Q: A tryptophan on a short helix, with a phenylalanine beside it, marks this site on the target, an Activator of Hsp90 ATPase homologue 1/2-like C-terminal domain-containing protein from Balneolaceae. The binder is a nanobody.

Target: MSRQIKQTYRIQRSTEDVFDALLTPSQICTWWFAQTAIVIPEKNGLYAITWGEDIDNPDYISIATISELIRPERLVLSDFQYHSKEGDLPFDTDLQLEFSLSKENGGTVITVLQTGFPEDESADGFYNSCVQGWTETMTSFLSVLKEKKL

Starting nanobody: QVQLQESGGGLVQAGGSLRLSCAASEHISNLMALGWFRQAPGKEREFVAAILTYDDSTYYADSVKGRFTISRDNAKRTQYLQMSSLKPEDTAVYYCAARHGGPGGYRESAYAYWGQGTQVTVSS

In silico complex, binder last:
């Protein structure tokens, strides 16, 4: 059994624009405050992001495989490999991250679904931090897209 | 190395107010959020408040909503926590922190910069 994080947001931008922001390295660096991003936008493609101040010594590196890509509705990232200056996660997990988009009243509804969080208390700190982190990340995402011109 | 330094802690009566300040020793690029955490005796450190750098959106732990306000002055590289209607249960060491982006908010350790902490004691 595992826990999940599911958050839903609305923005007055086309699903195509919203979806492109998830896959475009320069946009990822803007809304996710990343140092670098490398994306091969196809099934089984690479989705890799680094964070931190020093590009030669990132604080965090996330490497994932695009397990599903249905433009402009669905992006699924799987097979996550995390590297952090702070060491390994306190538990083993197989996290999966899904972005799902649908049209609504000329805008987009986007849902972030992250699964694979263990339910035992050893994972509580990580889970709760990710809940807050997704709230912060998606607020940034929406603010950046709201200000961008077509 | 960049350092964060808290100030403004102290002893206050229940129902009182305090304003905590946190200054950075130098500019830190690519920060996504500034935050405050606290640790009461015998408890784990917990989230209190955050402010996002892009648009100054704010978030609060349920236990402090309506009583605490986070803010910042980017020109002074300083963040603030205005605490009002303080309760004895707010007694803790308060830490300011700052974070870059990260994989979905990967624990409080996603905050890469931390202050040394300032004691807030609320007496009844």

How do they meet?

A: All structures and effects here come from computer prediction, with no experiment to confirm them. Numbering runs sequentially along each chain. The nanobody's CDR2 lies along the target helix carrying Glu136 and Ser143, while CDR3 reaches Trp32, Trp51 and Tyr60. Substitutions are always in the nanobody, and each step is compared with the parent sequence, the best so far.

Q: What about leucine in place of Met32 in CDR1, with valine for His100, tyrosine for Arg107 and tyrosine for Ala110 in CDR3?

A: Computed binding goes down sharply. In the parent, Met32 rests on the target's Phe33, Glu136 and Thr137, and His100 on Gly52 and Glu53. The variant has no reliable pose, so the cause is unclear.

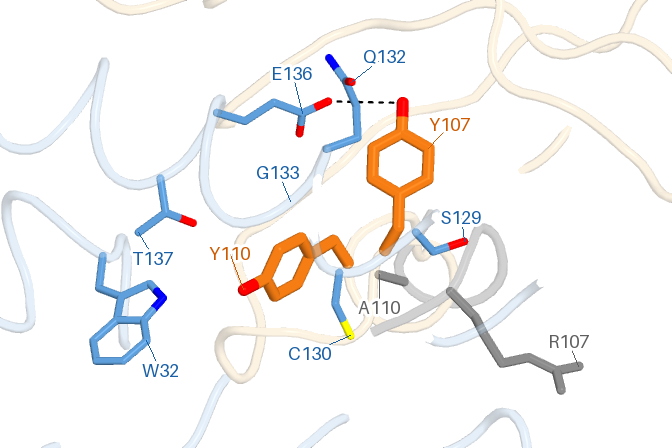
Tyrosines at 107 and 110 near the target's Trp32, Ser129 and Glu136, with old side chains gray, new ones orange and target residues blue. Only one of the repeated predictions is pictured each time, with dashes for its possible hydrogen bonds; the description keeps to bonds found in a majority of the models.

Q: And leucine in place of Ile28, arginine for Leu52 and serine for Gly101?

A: A large predicted loss, with no trustworthy pose. Leu52 in CDR2 lies against the target's Glu136 and Thr139, where a long, charged side chain may fit poorly, but any of the three could be responsible.

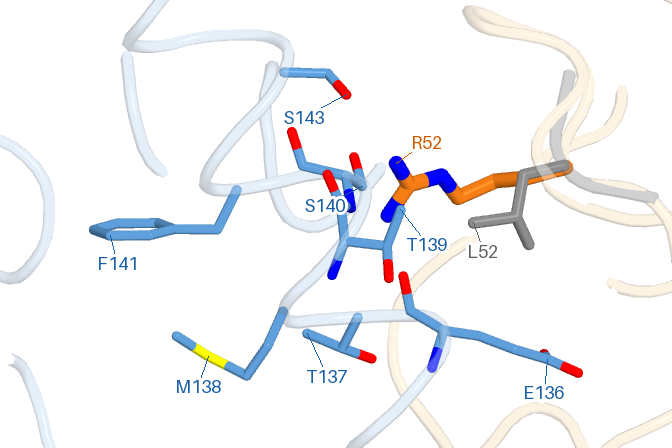
Arginine at 52, overlaid on the parent's pose near the target's Glu136 and Thr139.

Q: Tyrosine in place of His100, alone?

A: It comes out ahead in the prediction and becomes the parent sequence. Tyrosine keeps histidine's contacts with the target's Gly52 and Glu53 and extends to Asp59 and Tyr60. The larger ring probably covers this surface better, although some hydrogen bonds elsewhere are lost.

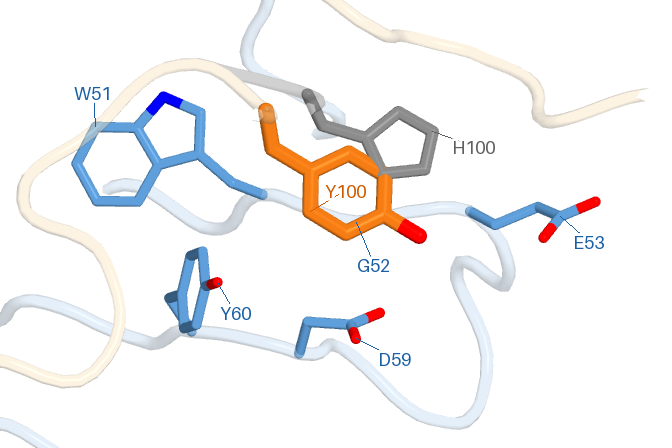
Tyrosine at 100 beside the target's Gly52, Glu53, Asp59 and Tyr60.

Q: Glutamate in place of Ile28, proline for Ala33 and leucine for Gly101?

A: Predicted affinity is much lower, and no dependable pose emerges. The original residues only graze the target, so contacts explain little. Proline and the loss of glycine both restrict the backbone, which might distort the loops.

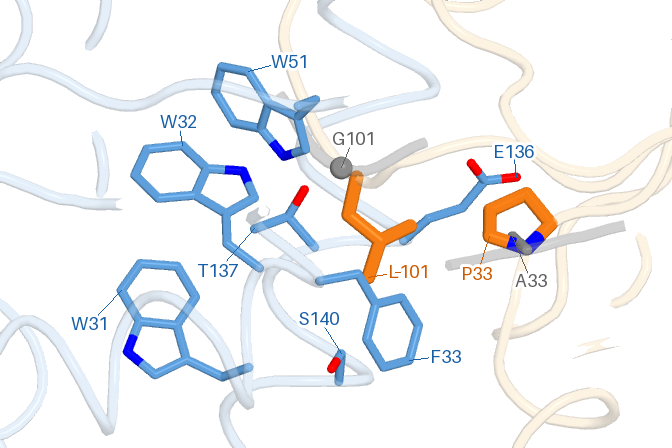
Leucine at 101 and proline at 33 near the target's Trp32, Trp51 and Glu136.

Q: Asparagine in place of Tyr54, arginine for Tyr100 and tyrosine for Glu108?

A: This falls far behind in the prediction. Arg100 forms a salt bridge with the target's Asp59 but leaves Glu53 and Tyr60. Asn54 trades a hydrogen bond to Glu147 for one to Ser140, and Tyr108 reaches Tyr60 and Leu89. The new contacts apparently fail to offset what is lost.

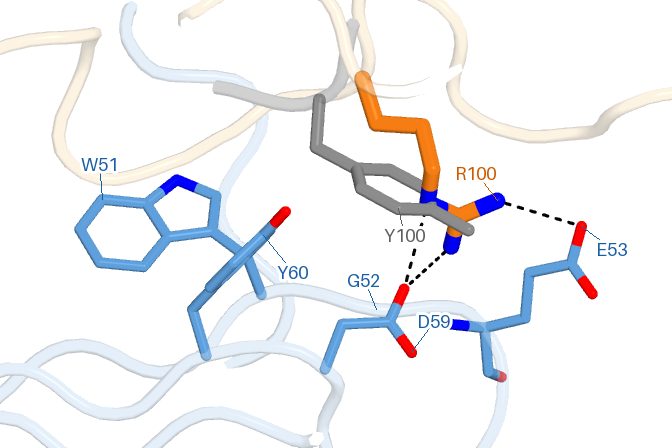
Arginine at 100 near the target's Gly52, Asp59 and Tyr60.

Q: Glycine in place of Asn30, valine for Leu34, glutamate for Pro103 and glycine for Arg107?

A: Computed binding goes down. Gly30 loses asparagine's hydrogen bond to the target's Gly52 backbone. Pro103 sits against Trp51 and Tyr82, whereas Glu103 lies among Trp32, Phe80 and Tyr82 and bonds to Ser62. A charge among aromatic rings may be costly, though this step cannot isolate that.

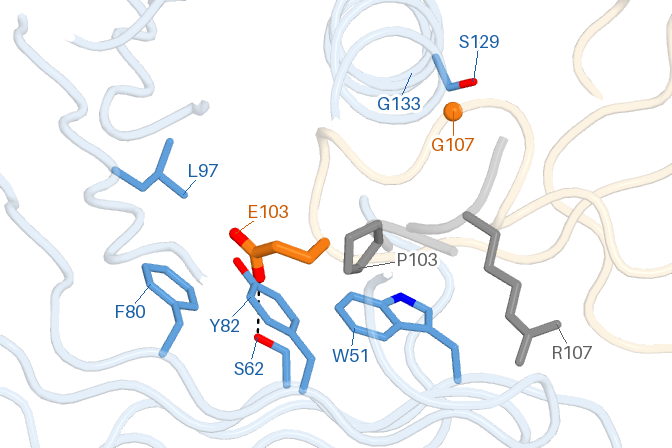
Glutamate at 103 and glycine at 107 near the target's Ser62, Phe80, Tyr82 and Ser129.

Q: Just tyrosine in place of Arg107?

A: The result is a predicted loss. Arginine only brushes the target's Phe126, and tyrosine makes similarly faint contact there and with Leu89, Ser129 and Cys130. The contacts offer no clear explanation.

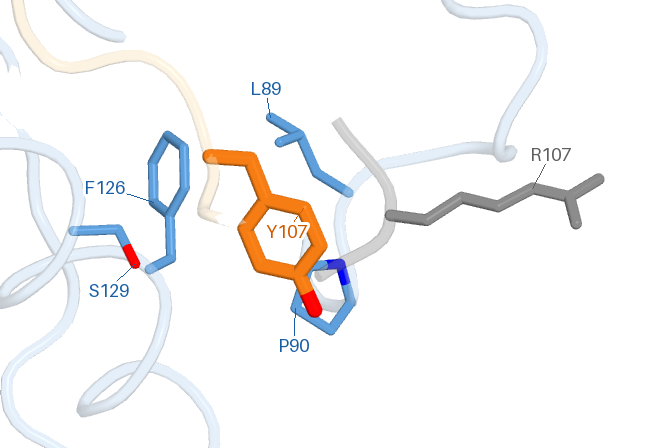
Tyrosine at 107 near the target's Leu89, Phe126 and Ser129, with the parent overlaid on the new pose.

Q: Asparagine in place of Tyr100?

A: Predicted affinity is lower. Asparagine hydrogen bonds to the target's Asp59 and touches Trp51 and Tyr60, but gives up Gly52 and Glu53. A small amide seems unable to span the patch that tyrosine covers.

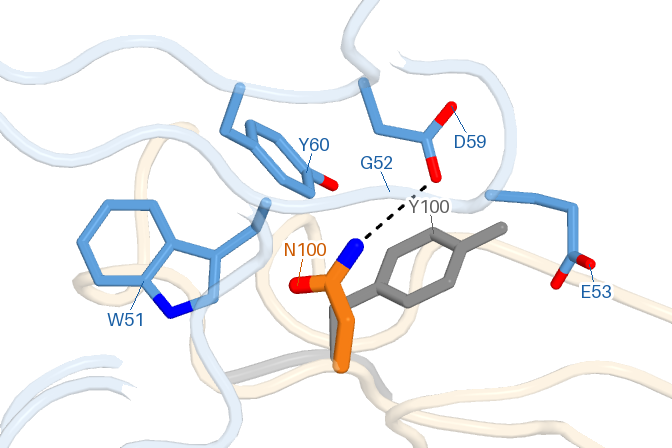
Asparagine at 100 near the target's Trp51, Asp59 and Tyr60.

Q: Arginine in place of Ser29, lysine for Met32, asparagine for Tyr100 and aspartate for Ala112?

A: The prediction puts it far behind, without a credible pose. Asn100 is already unfavorable alone, and Lys32 would bring charge to methionine's spot against the target's Phe33. Each substitution's share is unknown.

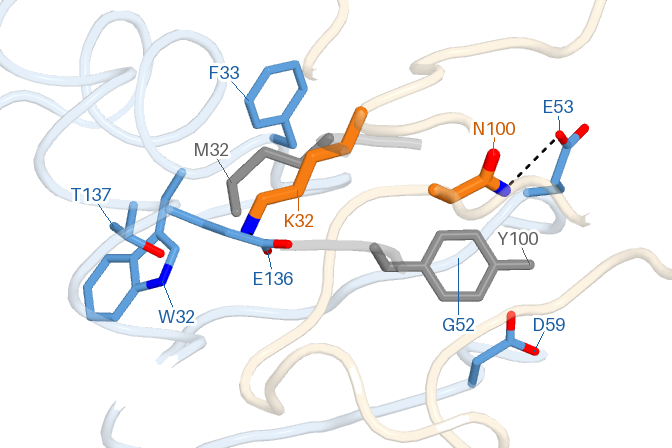
Asparagine at 100 and lysine at 32 near the target's Phe33, Asp59 and Glu136.

Q: Arginine in place of His27, serine for Tyr54, glutamate for Ser57 and serine for Tyr106?

A: Computed binding goes up, and all four pass into the parent sequence. The pose shifts. Tyr54 contacts the target's Phe33, Ser143, Val144 and Glu147, whereas Ser54 hydrogen bonds to Ser140. Glu57 meets Thr139, Arg27 has no lasting contact, and Ser106 gives up packing on Tyr82, Leu89 and Phe126. Shedding two bulky rings may let the nanobody settle better, but no single substitution can be credited.

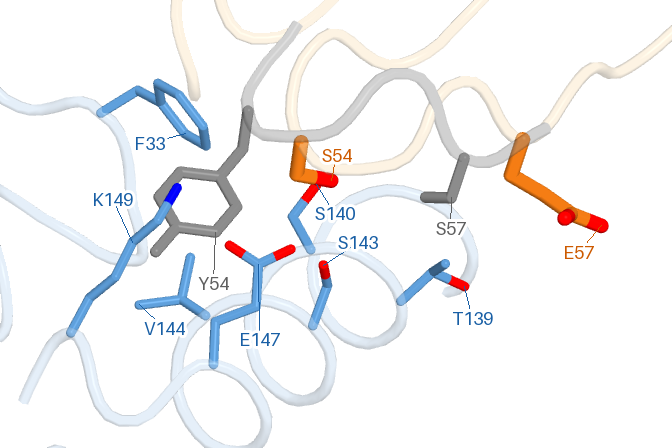
Serine at 54 and glutamate at 57 along the target's Thr139, Ser140 and Ser143.

Q: Histidine in place of Arg27, serine for Glu57 and phenylalanine for Pro103?

A: A predicted gain, making this the parent sequence. The first two restore starting residues that hardly engage the target. Proline touches the target's Trp51, Ser62 and Tyr82, while phenylalanine nestles among Trp32, Phe80, Tyr82, Leu97 and Gln114. Filling this largely hydrophobic pocket is the likeliest explanation, though Phe103 is not tested alone.

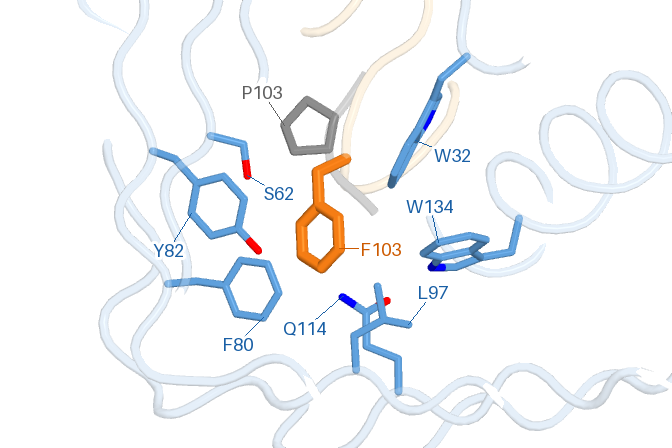
Phenylalanine at 103 among the target's Trp32, Phe80, Tyr82, Leu97 and Gln114.

Q: Leucine in place of Met32, valine for Tyr100, tyrosine for Ser106 and serine for Arg107?

A: Predicted affinity is far lower. In this parent, Tyr100 covers the target's Trp51, Gly52, Asp59 and Tyr60 and hydrogen bonds to Glu53. Valine keeps only Tyr60, plausibly a major cost. Leu32 still meets Phe33, but the nanobody's Phe103 loses touch with Leu97 in the pocket.

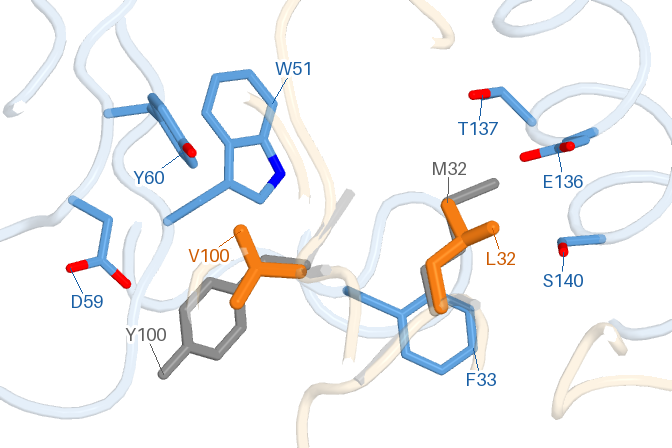
Valine at 100 and leucine at 32 near the target's Tyr60, Phe33 and Glu136.

Q: Valine in place of Ile28, tyrosine for Asp55 and tyrosine for Ser106?

A: Computed binding drops steeply. Tyr55 extends aspartate's contact with the target's Ser143 to Val144 and Glu147, and Tyr106 reaches Leu89 and Phe126. However, the nanobody's Ser54 loses its bond to Ser140 and Ser29 its bond to Glu53. The added bulk may unseat the loops.

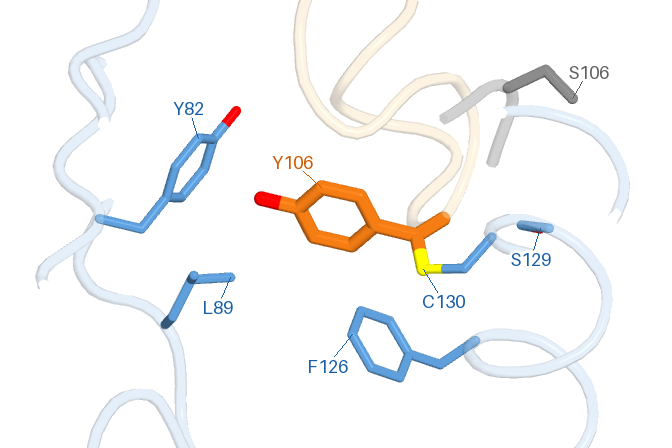
Tyrosine at 106 near the target's Leu89 and Phe126, with the parent overlaid on the new pose.

Q: Serine in place of Tyr59, tyrosine for Arg99, valine for Gly102 and arginine for Ser109?

A: It comes out well behind in the prediction, with a shifted pose. Ser59 loses tyrosine's packing along the target helix and its hydrogen bond to Thr139. Tyr99 abandons the salt bridge to Glu136 and moves to Tyr60 and Glu86. Arg109 takes over that bridge, apparently without making up for the rearrangement.

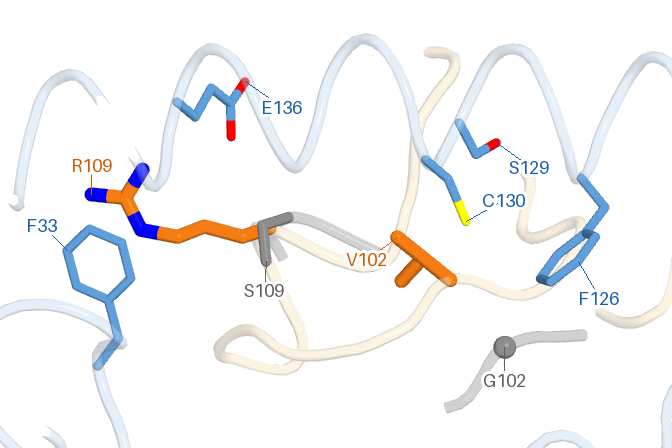
Arginine at 109 and valine at 102 near the target's Phe33, Phe126 and Glu136, with the parent overlaid on the new pose.

Q: Arginine in place of Ser29, serine for Leu52 and valine for Tyr100?

A: The predicted loss is large, and no convincing pose forms. Shrinking Leu52 and Tyr100 probably weakens packing on both the target helix and the patch around Tyr60.

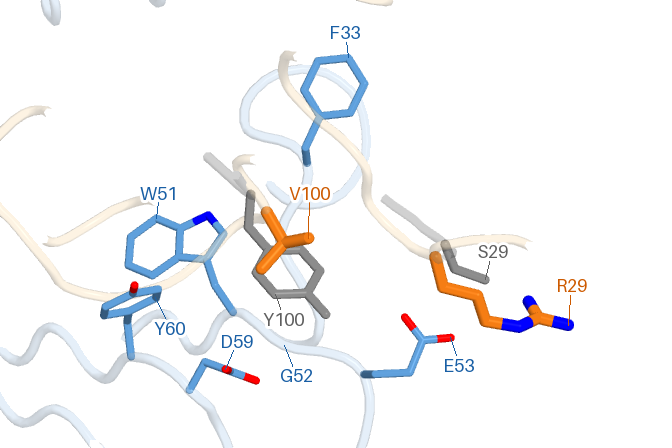
Valine at 100 and arginine at 29, overlaid on the parent's pose near the target's Glu53 and Tyr60.

Q: Asparagine in place of Ala33, tryptophan for Ser54 and tyrosine for Arg99?

A: Computed binding goes down heavily, leaving no reliable pose. Tyr99 cannot form a salt bridge with the target's Glu136, and tryptophan may crowd Ser140, but neither effect is isolated.

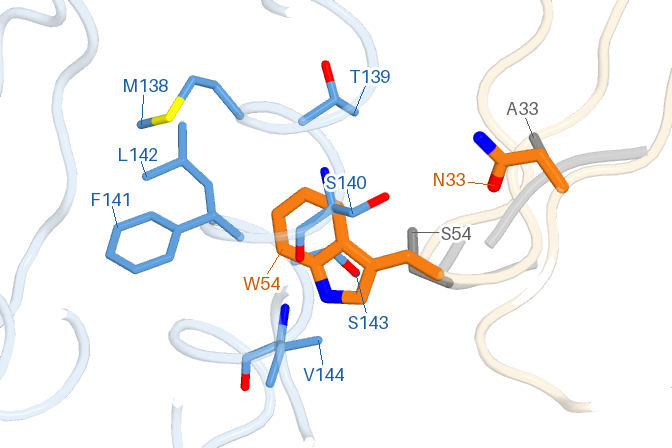
Tryptophan at 54 and asparagine at 33, overlaid on the parent's pose near the target's Ser140 and Ser143.

Q: Which design is best overall?

A: The one carrying Ser54, Tyr100, Phe103 and Ser106. Its predicted affinity is far higher than the starting nanobody's, and its modelled interface is confident.

Final nanobody: QVQLQESGGGLVQAGGSLRLSCAASEHISNLMALGWFRQAPGKEREFVAAILTSDDSTYYADSVKGRFTISRDNAKRTQYLQMSSLKPEDTAVYYCAARYGGFGGSRESAYAYWGQGTQVTVSS

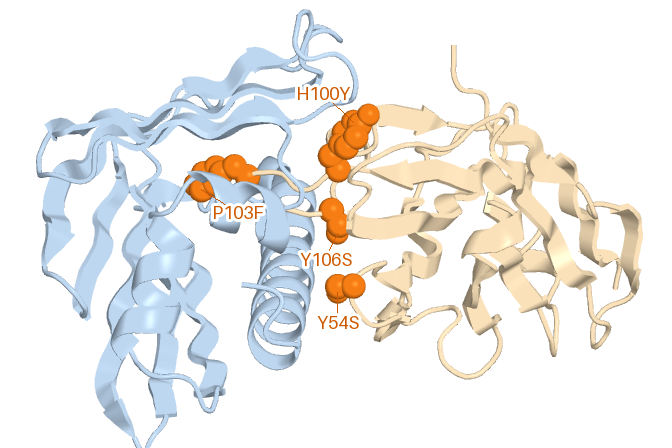
The whole final complex, with the target pale blue, the nanobody pale orange and side chains that differ from the start as orange spheres.

Q: What does this target want from a binder?

A: The predictions favor two aromatic anchors in CDR3. Tyrosine at 100, which beats histidine and asparagine in direct comparisons, spans the target's surface from Trp51 and Glu53 to Asp59 and Tyr60. Phenylalanine at 103 fills the pocket lined by Trp32, Phe80, Tyr82 and Leu97.

Along the target helix, they favor keeping the nanobody's Arg99 paired with Glu136, Tyr59 bonded to Thr139, and hydrophobic Met32 and Leu52 for packing. Small, polar serines suit 54, against the target's Ser140, and 106, although that evidence comes from grouped substitutions.

They argue against a smaller residue at 100 or tyrosine at 107 and, less certainly, against charge at 32 or 103, added bulk at 54, 55 or 106, and replacing the glycines at 101 and 102.